The target is glutathione S-transferase from Pentapetalae.

Target sequence: MEELKLFGAWPSPYSYRVIWALKLKGIPYEYIEEDILLNKSSLLLQYNPVHKKIPVLVHGGKPICESMGAAMWKMFRNTGEECEKAVKECLEMLRNLEDHALGKNKFFCGETIGIVDTAFGGIAHWLGVIEDIVGVKLLEADSFPRLHAWTKIFKEEPTIRENLPDHEKMLECFKRGRKMFLPSP

Starting minibinder sequence: MSKKVDAKKVLDLLKEIAETQGVESMEVRRLPDNPNILEVRLTWEMDPVVLFIEQDYPLDFKLN

Here is the predicted structure of the unmutated complex.
């Protein structure tokens, strides 16, 4: 019997932020999947998150982490001109992270992984799923070499690697979810 | 036997997440039907993450 229970949703980057934090601190817990889209209905709007983020780097009155998440999901929810606008916003924020936030460090927290790195976990794993679905490429090694390298070492950390949702399952789930936001015939 | 957790350590970590990762609200309450259990709800706009911390003792012991 576990003394700590965590109720989350397997496609949610926010559930994983808590999972990673507990694991990094060595705190044992029992994970329990929420009874929502995965158990009852895939038509819920769980793929339309609006984020309010921690202040890690603040430009223009908003934390970069929060602004990046919002732009990623805007790409996912939209097509045409609105999607193109969101792509531009994502690229601007990836540039900011590359040039100013990560700097010379191996992780955002320095030489070892920390809680701040978990705030950017969506860039490491969820952005790629959105890119594949939307048909764009944003986080490329040629354009963002430090950030791209960070995504690799972040996901290679045992705590992260062993606690990532399956990429192919996310593609299937998110493709289905996106149809709910787009015009149907 | 069961893996015990330090409730204060858990609450401190969740507070750090709430203060540093853009959480809109952090709510902590004792369950009415089982006051040995603390419910912690972290809410980002649409994606709540909920934790339940079961305490070994019903008496308050340095949680505050």
């Amino acid at each position: 019997m576990e003394e700590l229970k965590l109720f989350g949703a397997w496609p949610s980057p926010y559930s994983y932020r808590v999972i990673w934090a507990l694991k990094l601190k060595g705190i044992p817990y029992e994970y329990i999947e929420e009874d929502i889209l995965l158990n009852k209905s895939s038509l819920l709007l769980q793929y339309n998150p609006v984020h309010k983020k921690i202040p890690v780097l603040v430009h223009g009155g908003k934390p970069i982490c929060e602004s990046m998440g919002a732009a990623m999901w805007k790409m996912f929810r939209n097509t045409g001109e609105e999607c193109e606008k969101a792509v531009k916003e994502c690229l601007e924020m990836l540039r900011n992270l590359e040039d100013h936030a990560l700097g010379k460090n191996k992780f955002f927290c320095g030489e070892t992984i920390g809680i701040v790195d978990t705030a950017f976990g969506g860039i490491a794993h969820w952005l790629g799923v959105i890119e594949d679905i939307v048909g764009v490429k944003l986080l490329e090694a040629d354009s963002f070499p430090r950030l791209h390298a960070w995504t690799k070492i972040f996901k290679e950390e045992p705590t992260i690697r062993e606690n990532l949702p399956d990429h192919e399952k996310m593609l299937e789930c998110f493709k289905r979810g996106r149809k709910m936001f787009l015009p149907s015939p | 036997m069961s893996k015990k957790v330090d409730a204060k350590k858990v609450l401190d970590l969740l507070k750090e997440i709430a203060e540093t990762q853009g959480v809109e609200s952090m709510e902590v309450r004792r369950l009415p039907d089982n006051p040995n259990i603390l419910e912690v709800r972290l809410t980002w706009e649409m994606d709540p993450v909920v934790l339940f911390i079961e305490q070994d003792y019903p008496l308050d012991f340095k949680l505050n």

All structures and changes in binding described here are predictions, not measurements.

With M26→V in the binder, predicted binding holds steady. Neither methionine nor valine makes a lasting contact with the target from this site on strand 1, although the binder shifts its pose. The starting design remains the baseline, the best design so far and the one on which the next candidate is built.

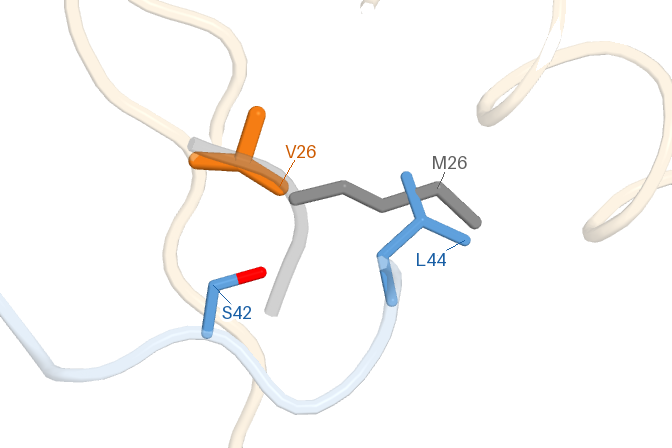
M26→V is shown with target S42 and L44, with the old side chain in gray, the new one in orange and the target's residues in blue. In every panel, a dashed line is a polar contact in that particular model; the text follows the consensus of the predictions, so the two can differ.

With L14→N, the binder's predicted hold on the target loosens. This leucine on helix 1 only grazes target V18, yet the candidate cannot be placed reliably on the target. Asparagine is polar and a poor helix former, so it may unsettle the binder's own fold. Leucine stays.

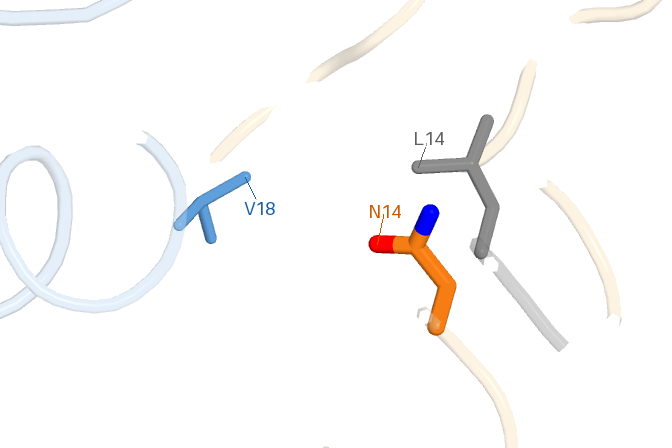
L14→N is shown with target V18.

Pairing E16→Q with L51→F makes computed binding deteriorate against the baseline. Binder E16, on helix 1, rests against target I115, while L51, on strand 3, fits against target L4 and L6. No dependable pose emerges for the candidate. A rigid ring may fit poorly between those leucines, but the two effects cannot be separated, and both mutations are dropped.

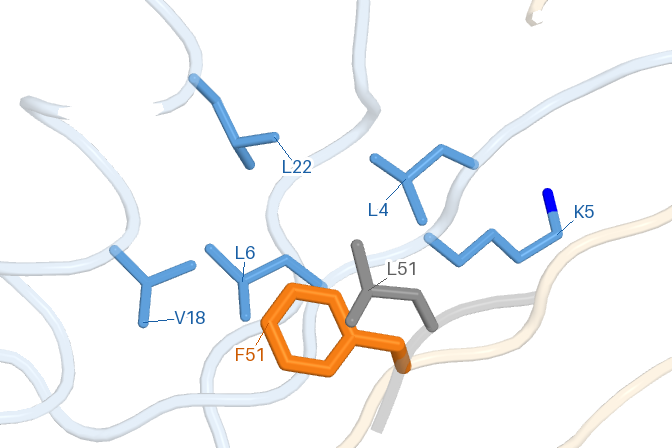
L51→F is shown with target L4, L6, V18 and L22.

With Q21→F and V50→Y, predicted affinity falls. The binder's loop residue Q21 hydrogen-bonds to target T118 and the backbone of target I115, and its own backbone bonds to target R17. Binder V50 pairs backbones with target F7. The candidate's placement is uncertain, but phenylalanine lacks glutamine's hydrogen-bonding amide, a plausible cost. Neither mutation is kept.

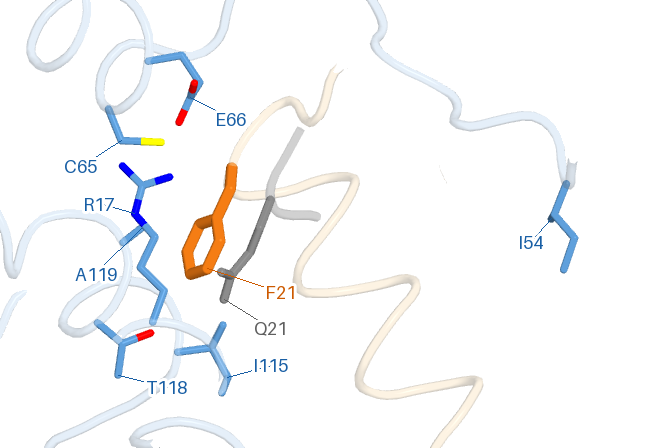
Q21→F is shown with target R17, I115, T118 and A119.

The combination of Q21→L, M46→S, L51→I and I53→Q is predicted to be unfavorable, and yields no trustworthy pose. In the baseline, binder M46 has no steady partner and I53 only brushes target E3 and L4. Leucine removes the polar side chain at 21, while isoleucine changes the shape offered to target L4 and L6. Either could matter, though neither is isolated. The baseline stands.

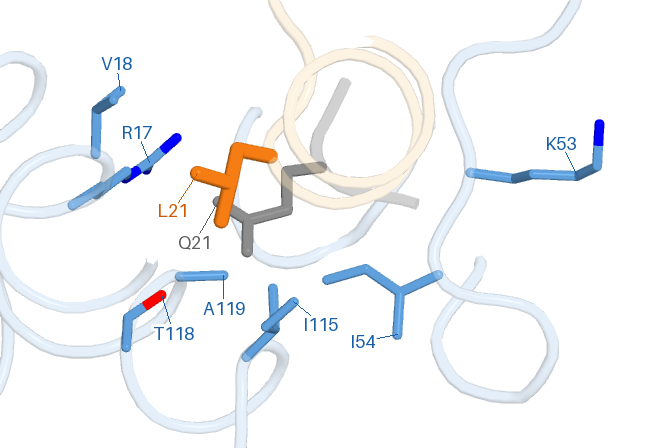
Q21→L is shown with target R17, I115, T118 and A119.

The S25→K form of the binder is expected to grip the target about as tightly as the baseline. On strand 1, lysine reaches target Q46, where serine had no lasting partner. The pose shifts, bringing binder K15 and E19 to target Y47 but parting binder W44 from target V18. Gains and losses may cancel, and the mutation is not adopted.

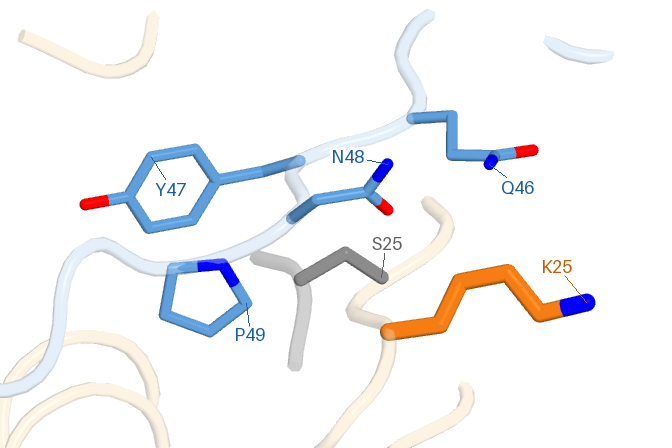
S25→K is shown with target Q46, Y47, N48 and P49.

With Q21→E, L42→V, E45→Q and V49→A, predicted binding weakens, and no reliable complex emerges. Binder V49, on strand 3, nestles among target L6, Y14, S15 and V18, a largely nonpolar patch that alanine would probably underfill. Glutamate at 21 also trades a hydrogen-bond donor for a negative charge. Binder L42 and E45 have little contact to lose. The whole set is discarded.

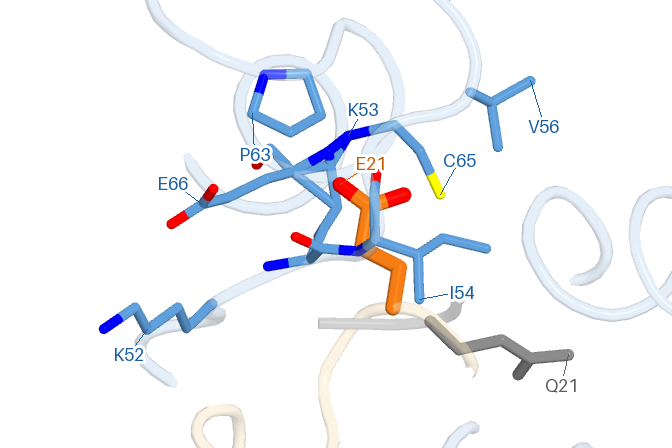
Q21→E, laid onto the baseline pose, is shown with target K53, I54, C65 and E66.

With F52→H and E54→Q, the binder's modelled hold tightens. Both strand 3 positions keep their backbone hydrogen bonds, to target K5 and E3 respectively, and histidine lies against target F7 as phenylalanine did. The pose shifts, and binder V50 now packs against F7 too. Removing a negative charge beside target E3 may relieve repulsion, although the gain belongs to the pair. This candidate becomes the baseline.

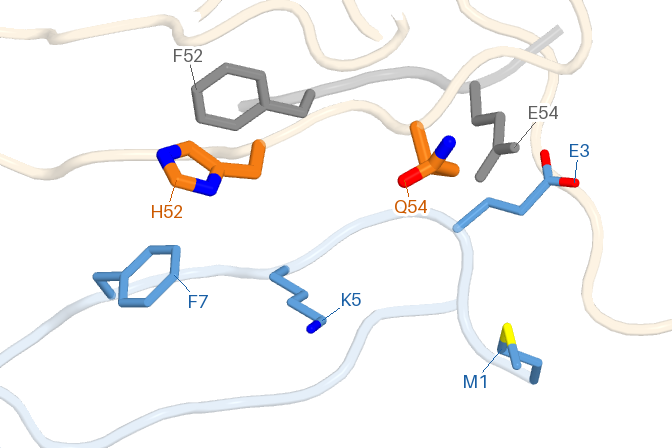
F52→H and E54→Q are shown with target M1, E3, K5 and F7.

Combining K3→L, M26→Q, I53→Q and D56→N makes predicted binding deteriorate sharply against the baseline. Binder K3 and I53 only skim the target's N-terminal region, M26 grazes target Y47, and D56 has no steady partner. The candidate has no dependable pose, and such faint contacts do not explain so large a loss. None of these mutations is retained.

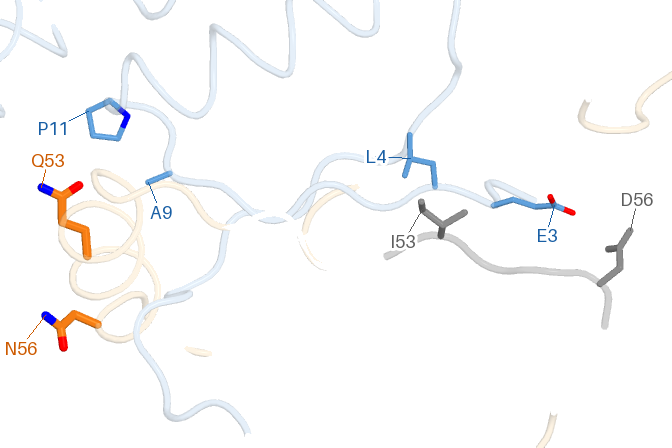
I53→Q and D56→N, laid onto the baseline pose, are shown with target E3, L4, A9 and P11.

With W44→F, predicted affinity rises. The smaller ring in this binder loop preserves the packing against target Y14 and V18. Next to it, binder E45 gains a hydrogen bond to target Y14 and lies against both that tyrosine and target E66. Trimming the ring probably lets the loop settle more closely. Here a single mutation earns the credit, and it joins the baseline.

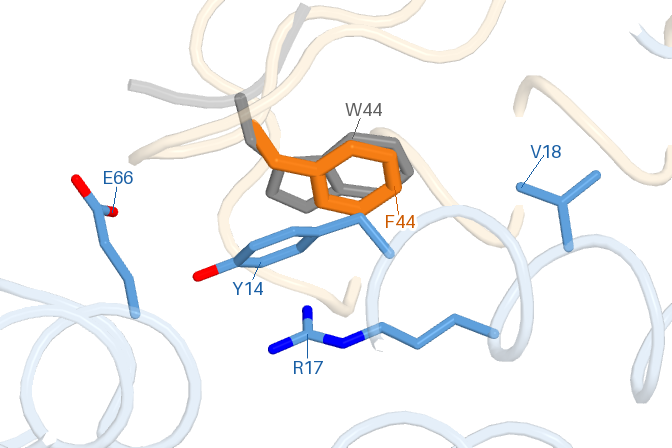
W44→F is shown with target Y14, R17, V18 and E66.

Together, S2→G, M26→F, E45→D and M46→I are computed to be unfavorable. Aspartate is one methylene shorter than glutamate, and binder position 45 loses its hydrogen bond to target Y14 and its close packing. Binder Q21 also loses its bond to target T118. Isoleucine at 46 preserves contact with target Y14 and W73, while positions 2 and 26 have little or none either way. The shortened acid is thus a likely cause, though unproven. The baseline is unchanged.

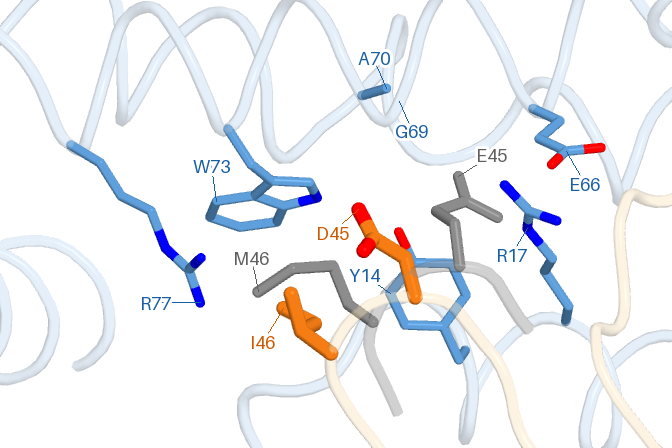
E45→D and M46→I are shown with target Y14, E66, A70 and W73.

The form carrying Q21→H, S25→K, E27→Q and V28→I is predicted to grip the target more tightly. Histidine, which can donate and accept hydrogen bonds, keeps those of glutamine and adds packing against target R17 and T118. That may distinguish it from the phenylalanine, leucine and glutamate tried here.

Strand 1 also engages. Binder K25 meets target Q46, binder Q27 hydrogen-bonds to that same residue and touches target L38 and L43, and binder I28 pairs backbones with target L44 and L45. Since S25→K alone made little difference earlier, the gain probably needs some of its companions. All four enter the baseline.

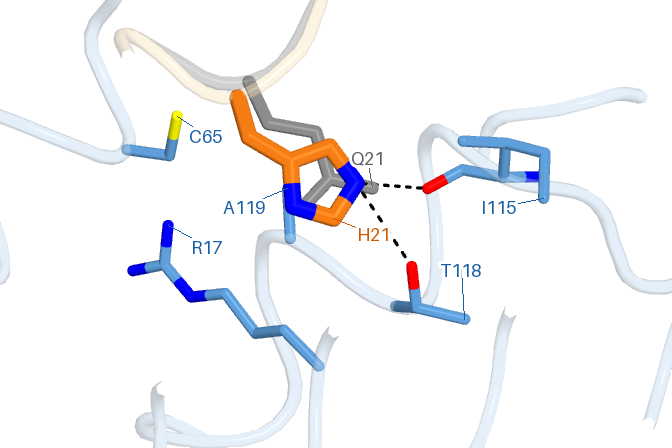
Q21→H is shown with target R17, I115, T118 and A119.

With E16→F and M26→V, predicted binding improves. Glutamate at 16 packed only against target I115, whereas phenylalanine also covers target V116 and K53, and a ring plausibly suits their hydrocarbon surfaces better than an acid does. Valine at 26 keeps the backbone pairing with target Y47 and adds target P49, although binder K15 and E19 lose touch with Y47. M26→V was neutral before strand 1 engaged but may contribute now. Both mutations are carried forward.

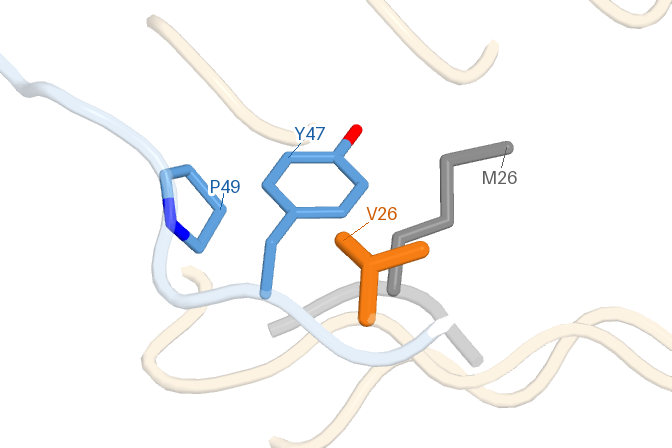
M26→V is shown with target Y47 and P49.

With L14→D and F44→Y, the binder's expected hold loosens greatly, and its position on the target becomes uncertain. Tyrosine adds a hydroxyl to the ring that lies against target Y14. Aspartate puts a charge where leucine lightly touches target V18. The earlier loss with asparagine alone suggests that binder position 14 needs a nonpolar side chain, though tyrosine may share the blame. Both are rejected.

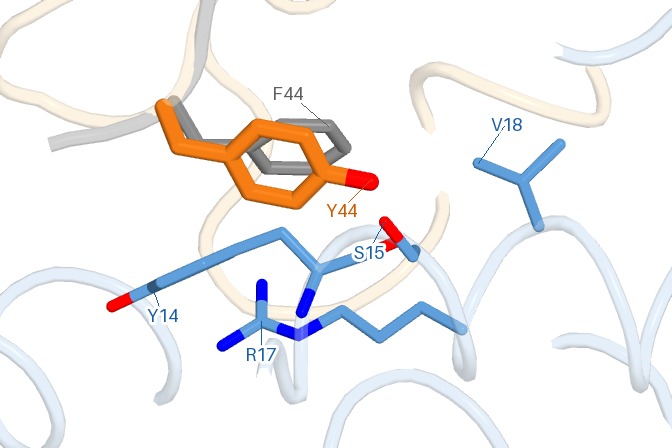
F44→Y, laid onto the baseline pose, is shown with target Y14, S15, R17 and V18.

Pairing F16→L with R41→V makes computed binding deteriorate against the baseline. Leucine keeps target I115 but no longer reaches target K53 or V116. On strand 2, valine still touches target L38 but loses arginine's hydrogen bond to the backbone of target I36. New contacts, including a salt bridge from binder E45 to target R17, apparently do not compensate. The pair is set aside.

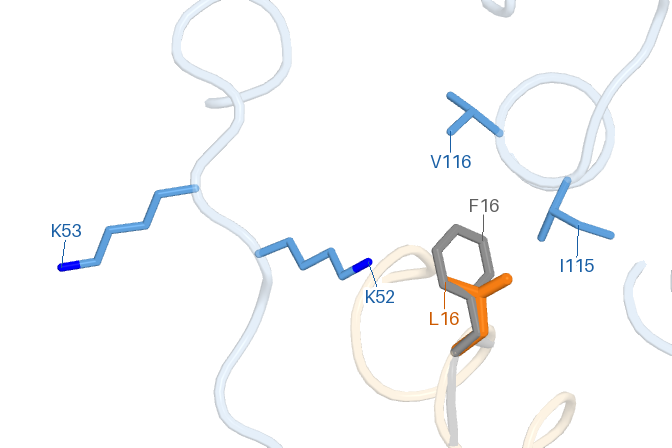
F16→L is shown with target K52, K53, I115 and V116.

The best design overall carries E16→F, Q21→H, S25→K, M26→V, E27→Q, V28→I, W44→F, F52→H and E54→Q. It is predicted to bind far better than the starting design, and its interface is modelled with confidence.

Final sequence: MSKKVDAKKVLDLLKFIAETHGVEKVQIRRLPDNPNILEVRLTFEMDPVVLHIQQDYPLDFKLN

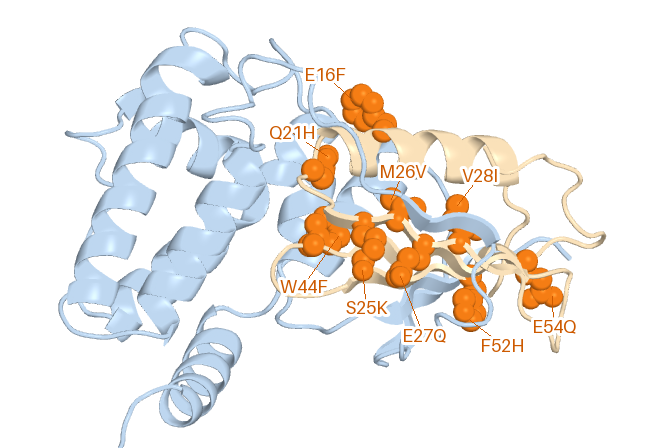
The whole final complex is shown with the target in pale blue, the binder in pale orange and the side chains that differ from the start as orange spheres.

For this target, the predictions favor a nonpolar center flanked by paired strands. Binder V10, L13, I17, V49 and L51 cover the surface around target L4, L6, V18, A21 and L22. Binder strand 3 pairs with target E3, K5 and F7, faring better with histidine at 52 and neutral glutamine at 54 together. Strand 1 pairs with target L44, L45 and Y47 through the β-branched V26 and I28, while Q27 between them bonds to target Q46.

Around that center, the favored binder has a large nonpolar ring at 16 for target I115 and V116, and a side chain at 21 that both packs and donates hydrogen bonds, as histidine does near target T118. Against target Y14, it has phenylalanine rather than tryptophan at 44, with the reach of glutamate at 45.

The predictions argue most directly against a polar residue at binder position 14. Less certainly, because these mutations came in groups, they discourage nonpolar or acidic residues at 21, shorter side chains at 41, 45 and 49, tyrosine at 44, replacement of L51, and glutamine at 53.